Q: What surface of the target does this binder cover?

A: A mostly helical face of tubulin-specific chaperone A, where a nonpolar patch lies among polar and charged side chains. The binder is a 125-residue nanobody that meets it with its CDR2 and CDR3 loops. Every structure and binding outcome here is computed rather than measured.

Q: The target sequence is: MSAEARQLKIKTGVVKRLAKEITMYQKEAEKQQARIQNLIDTGADEHDVRKQKEVLQESLVMIPDTQRRLQEAFADLEEFTQTVTDLKETPEFEAASAILEEARPQLSAEY

The starting nanobody is: QVQLVESGGGSVQAGGSLRLSCAASGNASSLKYMGWFRQGPGKEREGVASINREFDVTYYTDSVKGRFTISQDNAKNTIYLQMNSLKPEDTAMYFCAGGSGKNIVSVEESYFSYWGRGTQVTVSS

Predicted starting complex, target first:
């Protein structure tokens, strides 16, 4: 494996992990909201509801933090693919292209 | 299209309190989160507090934790900033901001697309 193909694999992995982390935080926030609603519906103490909202807050804060890191990693990978066009037919280049396409919608705060 | 209008600014002595309001109009239901930012004399604009409207979850910058409280009245499309124990360092133009899209909470300016014109808060020693 060439040094450039190894760099493609590394940069692809960073983008893939960050994109997955965003999805994980979104799913966790949904679960945490459902738990909070159940506490409210069953008459739980206000203190317990507030504690669970602090956990939810951590998940909601992590989404924009992770999006910022994803934007940087995405730009790094995208720029690198433009410098190694002679690797277009490698599995590493194909994987990089695929993750760039898959992750692009997650770069926007509005999506 | 969303319009944000701040009110409640003014002058107060150190240790005092003020309550800011921000009413959203137009397509206000599209706003998923709202927040307060401020810009002091000769300083860059910085985040103060934000609230996710659906989850009613708040976030504060460290310099205001325990002193400021953000809250909302979604029936009125309005958020508030209760500012207690005010310090001269809190002197700034305070801006209401709103964002749409995913359910998040943030004090990073880039996540906010809608901005009010601001209300001045002046804290004298």
């Amino acid at each position: 494996m060439s040094a450039e193909a190894r760099q493609l694999k590394i940069k692809t992995g960073v983008v893939k992990r960050l994109a997955k982390e965003i999805t994980m935080y979104q799913k966790e926030a949904e679960k945490q909201q459902a738990r909070i609603q159940n506490l409210i519906d069953t008459g739980a103490d206000e203190h317990d509801v507030r504690k669970q909202k602090e956990v939810l807050q951590e998940s909601l804060v992590m989404i924009p933090d992770t999006q910022r890191r994803l934007q940087e990693a995405f730009a790094d990978l995208e720029e690198f693919t433009q410098t190694v066009t002679d690797l277009k037919e490698t599995p590493e280049f194909e994987a990089a292209s695929a993750i760039l396409e898959e992750a692009r919608p997650q770069l926007s705060a509005e999506y | 299209q969303v319009q944000l209008v701040e009110s409640g600014g003014g002058s107060v002595q150190a240790g005092g309190s003020l309550r800011l309001s921000c009413a959203a109009s137009g397509n206000a239901s599209s706003l998923k989160y709202m927040g307060w930012f401020r810009q002091g004399p000769g300083k860059e604009r910085e985040g103060v507090a934000s609230i996710n409207r659906e989850f009613d979850v708040t976030y504060y910058t460290d310099s205001v934790k325990g002193r400021f409280t953000i809250s909302q009245d979604n029936a009125k499309n309005t958020i508030y900033l209760q500012m207690n124990s005010l310090k001269p360092e809190d002197t700034a133009m305070y801006f209401c901001a709103g964002g749409s899209g995913k359910n998040i909470v943030s004090v990073e300016e880039s996540y906010f697309s809608y901005w009010g014109r601001g209300t001045q808060v002046t804290v004298s020693s």

Numbering runs sequentially along each chain, with no antibody scheme. In CDR3, Gly101 grazes target Glu110, and Ile104 rests on target Ile63 and Pro64. Would a mutant with G101S and I104P lose its grip?

A: Yes, its predicted grip loosens greatly. No reliable pose emerges, so the new contacts are unknown. Removing glycine and adding proline both restrict a backbone and may distort the loop, but neither can be blamed alone.

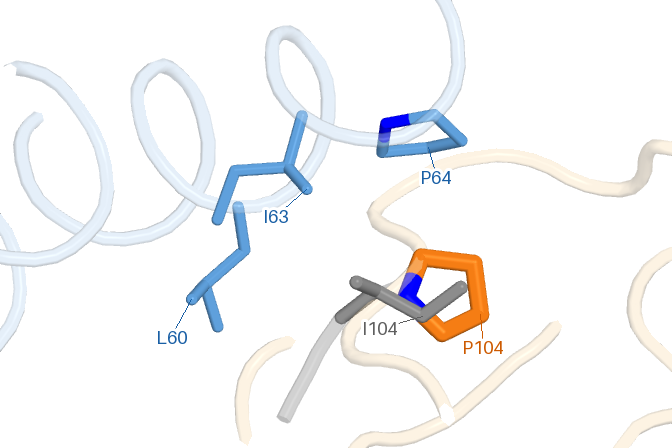
I104P laid onto the earlier pose, with the old side chain gray, the new one orange, and target Leu60, Ile63 and Pro64 blue. Dashes in these pictures mark polar contacts in a single prediction; the text counts only contacts that most of the models share.

Q: Beside the binder's Ile104, Val105 sits against target Leu60 and Val61. Are I104T and V105L together likely to make the binder stickier?

A: No, it is predicted to be less sticky, and its placement is uncertain. Threonine brings a hydroxyl to a nonpolar patch and leucine changes the neighboring shape, so either could spoil the fit.

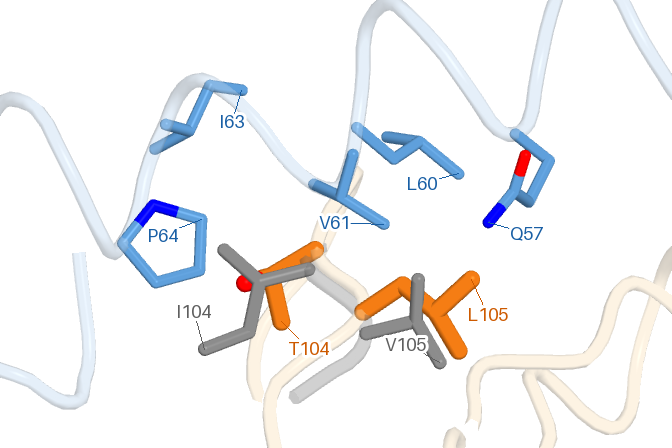
V105L and I104T near target Gln57, Leu60, Val61, Ile63 and Pro64.

Q: Asn52 in CDR2 lies against target Leu60. Is N52K an upgrade over the working design, which is still the starting sequence?

A: No, it is a predicted downgrade, with no dependable pose. A long, charged side chain may be a poor neighbor for leucine.

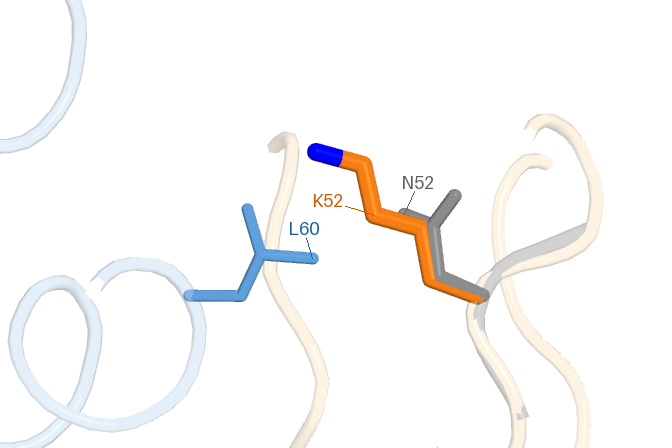
N52K laid onto the earlier pose, beside target Leu60.

Q: Ser113 in CDR3 just brushes target Glu110. Would S113E cost the binder some grip?

A: Yes, the modelled grip loosens. The mutant cannot be placed with confidence, though repulsion between the two glutamates is a plausible cause.

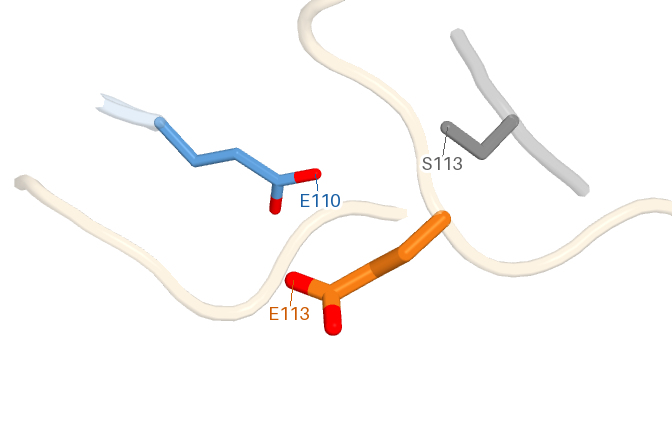
S113E beside target Glu110.

Q: In CDR2, Val57 nestles against target Leu56, Gln57 and Leu60, while Tyr59 covers target Val61. Are V57S and Y59H likely to add stickiness?

A: No, the pair is predicted to be far less sticky, with no clear bound arrangement. Both replacements are smaller and more polar, which probably leaves the nonpolar patch poorly covered. Their separate effects are unknown.

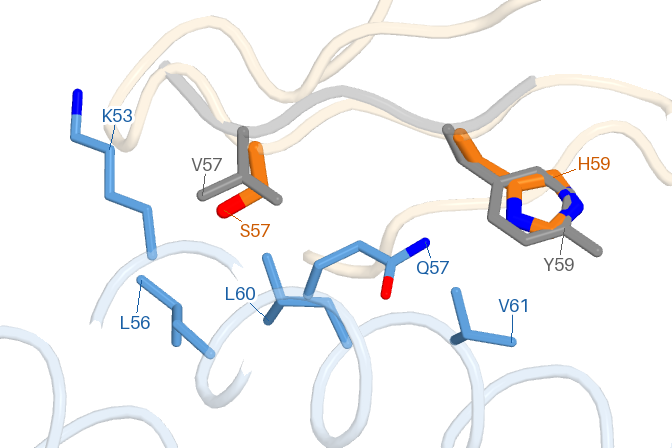
V57S and Y59H laid onto the earlier pose, with target Lys53, Leu56, Gln57, Leu60 and Val61.

Q: Asp56 in CDR2 forms a salt bridge with target Lys53. Is D56R an upgrade?

A: No, it computes as a downgrade, and the pose is unresolved. Reversing the charge presumably turns attraction to that lysine into repulsion.

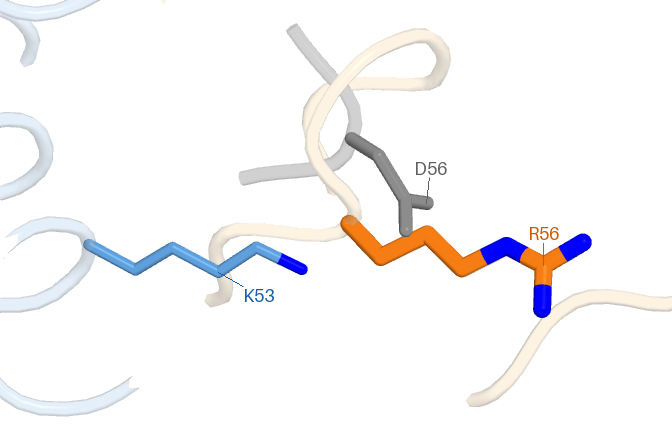
D56R beside target Lys53.

Q: Asn103 in CDR3 only skims target Leu60 and Ile63. If the N103Y mutant were made, would it lose grip?

A: No, its predicted grip tightens greatly, and it becomes the working design. Tyr103 lies against target Gln26, Ala29, Glu30, Leu60, Ile63 and Tyr111, hydrogen bonds to Glu30, and pairs backbones with that target tyrosine. The ring seems to fill space that asparagine leaves open, while offering a hydroxyl to the polar rim.

Binder Lys102 also gains a salt bridge to target Glu30 and a backbone pairing with target Tyr111. Binder Ile104 leaves target Ile63, and the binder's own Tyr111 leaves target Ala109.

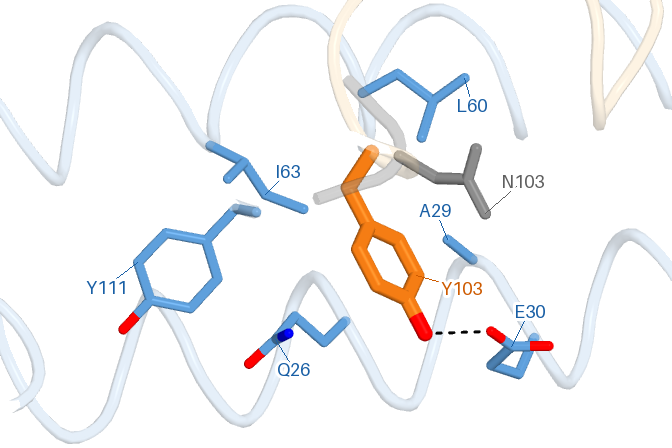
N103Y among target Gln26, Ala29, Glu30, Leu60, Ile63 and Tyr111.

Q: Binder Gly101 now has faint contact with target Glu110 and Tyr111. Is G101R likely to make the binder stickier?

A: Yes, it is predicted to be stickier, and G101R joins N103Y in the working design. Arg101 hydrogen bonds to target Gln67 and the backbone of target Tyr111. Its reach apparently outweighs the losses: binder Tyr59 comes off target Val61, Ser100 loses a hydrogen bond to target Glu110, and Lys102 loses its backbone pairing.

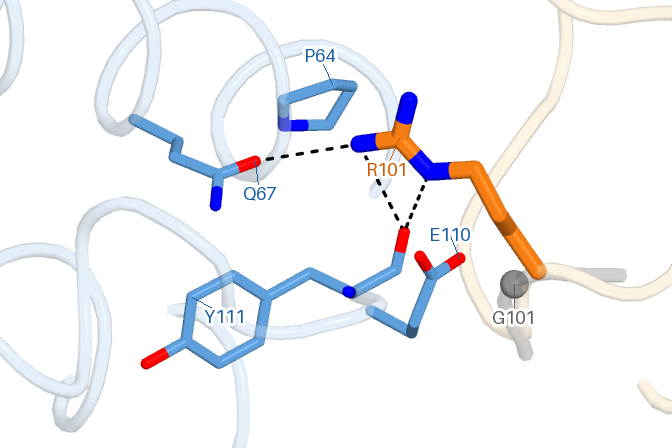
G101R with target Pro64, Gln67, Glu110 and Tyr111.

Q: Binder Asn52 has no consistent target contact in this design. Is N52Y an upgrade?

A: No, it is a large predicted downgrade. Tyr52 hydrogen bonds to target Gln33 and leans on Gln33 and Leu60, but the pose shifts. Binder Phe55 trades target Leu56 and Leu60 for Ile36 and Ile40, and Asp56 loses a backbone hydrogen bond to target Lys53, although Tyr59 regains target Val61. The added ring may crowd Phe55 out of a better seat.

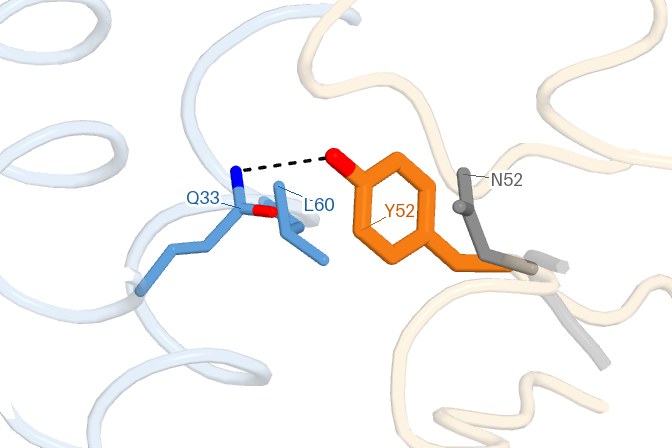
N52Y beside target Gln33 and Leu60.

Q: Thr58 in CDR2 grazes target Gln57, and Tyr103 contacts target Gln26, Leu60, Ile63 and Tyr111. Would T58Q with Y103M loosen the grip?

A: Yes, the computed grip is much looser. Gln58 still only grazes Gln57. Met103 keeps target Gln26 and Tyr111, pairing backbones with the latter, but misses Leu60 and Ile63. Among other rearrangements, binder Lys102 loses its salt bridge and Arg101 its bond to the target backbone. Losing the broad ring is a likely cause, though this pair does not isolate it.

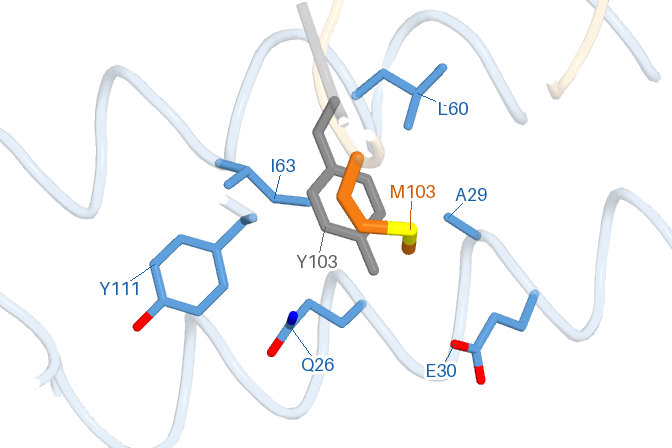
Y103M among target Gln26, Ala29, Glu30, Leu60, Ile63 and Tyr111.

Q: The binder's Tyr111, in CDR3, lightly touches target Pro64. Is changing it along with the well-packed Tyr103, as Y103L and Y111V, likely to add stickiness?

A: No, the mutant is predicted to be far less sticky and has no trustworthy pose. Smaller aliphatic side chains may fail to fill the interface or support the loop, and either mutation could be responsible.

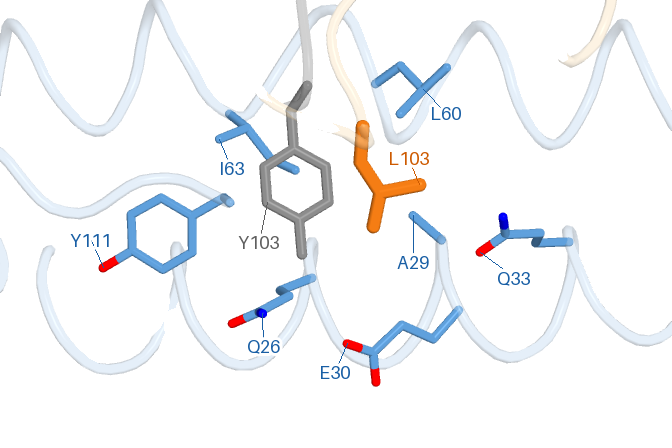
Y103L among target Gln26, Ala29, Glu30, Gln33, Leu60, Ile63 and Tyr111.

Q: Glu54 in CDR2 makes a backbone hydrogen bond to target Gln33, and binder Tyr111 still just reaches target Pro64. Is E54R with Y111F an upgrade?

A: Yes, it is a predicted upgrade, and both enter the working design. Arg54 forms a salt bridge with target Glu30, which binder Lys102 gives up, and Phe111 settles onto Pro64. A positive charge probably suits Glu30, and a plain ring may suit proline, but the credit cannot be divided.

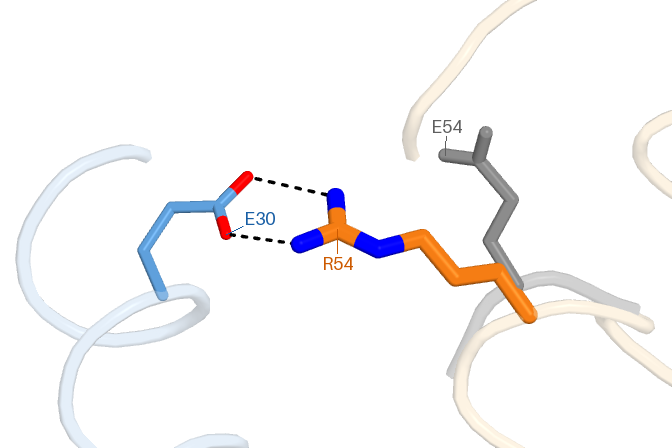
E54R beside target Glu30.

Q: Binder Ile104 still rests on target Pro64. Would I104S lose grip?

A: Yes, the grip is expected to loosen. Ser104 merely brushes target Tyr111, and binder Asp56 loses its backbone bond to target Lys53. Binder Phe55, Ser100 and Arg101 gain contacts, but these seem not to replace nonpolar bulk against the proline.

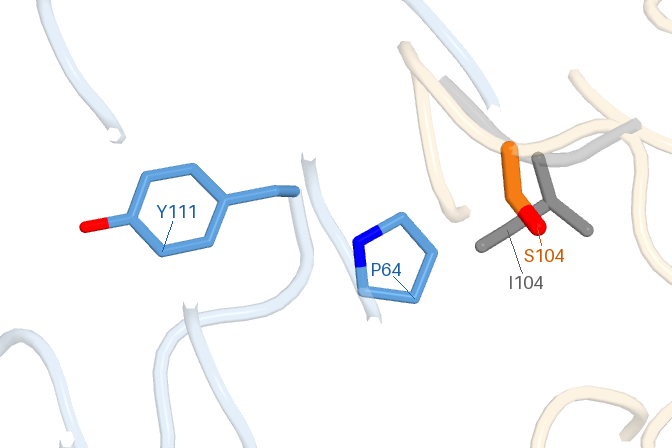
I104S with target Pro64 and Tyr111.

Q: Phe55 in CDR2 covers target Gln33, Leu56 and Leu60, while Tyr103 keeps its packing and its hydrogen bond to target Glu30. Are F55K and Y103R likely to make the binder stickier?

A: No, it is predicted to be much less sticky, without a convincing pose. Exchanging both rings for flexible, charged chains probably strips the cover from target Leu60, though each mutation's share is unknown.

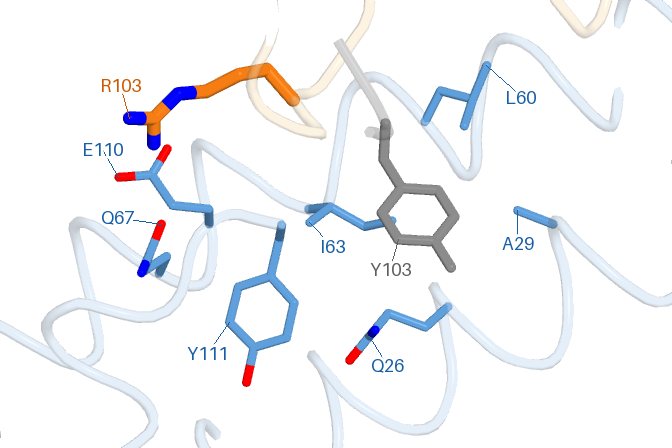
Y103R laid onto the earlier pose, with target Gln26, Ala29, Leu60, Ile63, Gln67, Glu110 and Tyr111.

Q: Binder Asn52 still lacks a steady partner. With Arg54 now nearby, is N52Y an upgrade?

A: No, it is a modelled downgrade here too. Tyr52 again meets target Gln33 and Leu60, hydrogen bonding to the former. Binder Phe55 again leaves target Leu56 and Leu60, now for Ile36 and Gln37, and Arg54 swaps its salt bridge for a hydrogen bond to target Gln33. The repeat suggests that tyrosine displaces better contacts than it makes.

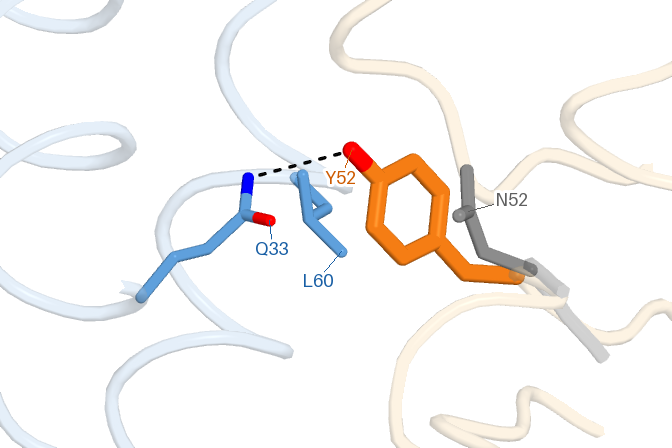
N52Y with target Gln33 and Leu60.

Q: Binder Arg101 hydrogen bonds to target Gln67. Would the R101Y mutant lose grip?

A: Yes, its predicted grip loosens. Tyr101 hydrogen bonds to target Gln71 instead, lies against target Ser108 and Ala109, and pairs backbones with Ala109. Binder Ser106 gains target Pro64, but Tyr103 loses target Tyr111 and Asp56 loses its backbone bond to target Lys53. With such mixed changes, the contacts do not clearly explain the result.

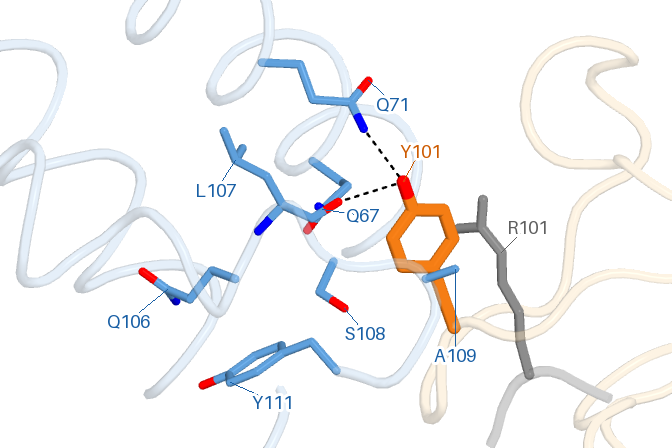
R101Y with target Gln67, Gln71, Gln106, Leu107, Ser108, Ala109 and Tyr111.

Q: Which design comes out best overall?

A: The one carrying E54R, G101R, N103Y and Y111F. It is predicted to bind far better than the start, with moderate confidence in its modelled interface.

Its sequence is: QVQLVESGGGSVQAGGSLRLSCAASGNASSLKYMGWFRQGPGKEREGVASINRRFDVTYYTDSVKGRFTISQDNAKNTIYLQMNSLKPEDTAMYFCAGGSRKYIVSVEESFFSYWGRGTQVTVSS

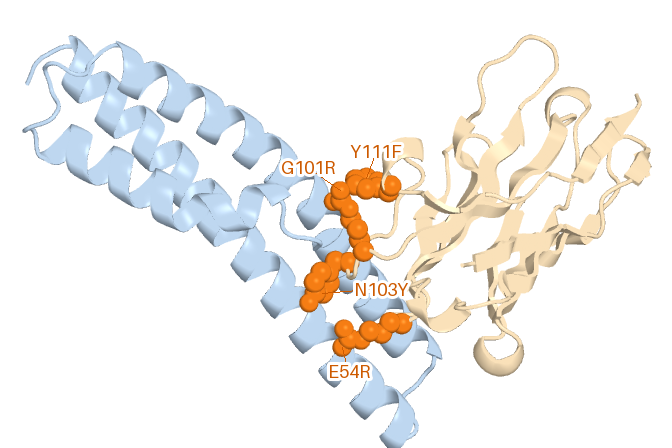
The whole final complex, with the target pale blue, the binder pale orange, and side chains that differ from the start as orange spheres.

Q: What does this target want from a binder?

A: The predictions favor nonpolar cover from target Leu56 to Pro64, supplied by Phe55, Val57 and Tyr59 in CDR2 and Tyr103, Ile104, Val105 and Phe111 in CDR3. Tyrosine at 103 gives the clearest single gain, combining broad packing with a hydrogen bond to target Glu30.

Around that core they favor complementary polar partners: binder Arg54 for target Glu30, Asp56 for target Lys53, Arg101 for target Gln67, and Glu108, never varied, for target Arg68. Arg54 and Phe111 are supported only as a pair.

They disfavor lysine or tyrosine at binder position 52, tyrosine at 101, and like charges facing target Lys53 or Glu110. Smaller or more polar replacements in the core also fare poorly, though mostly in paired mutations. New contacts appear to help most when they leave the packing around target Leu60 intact.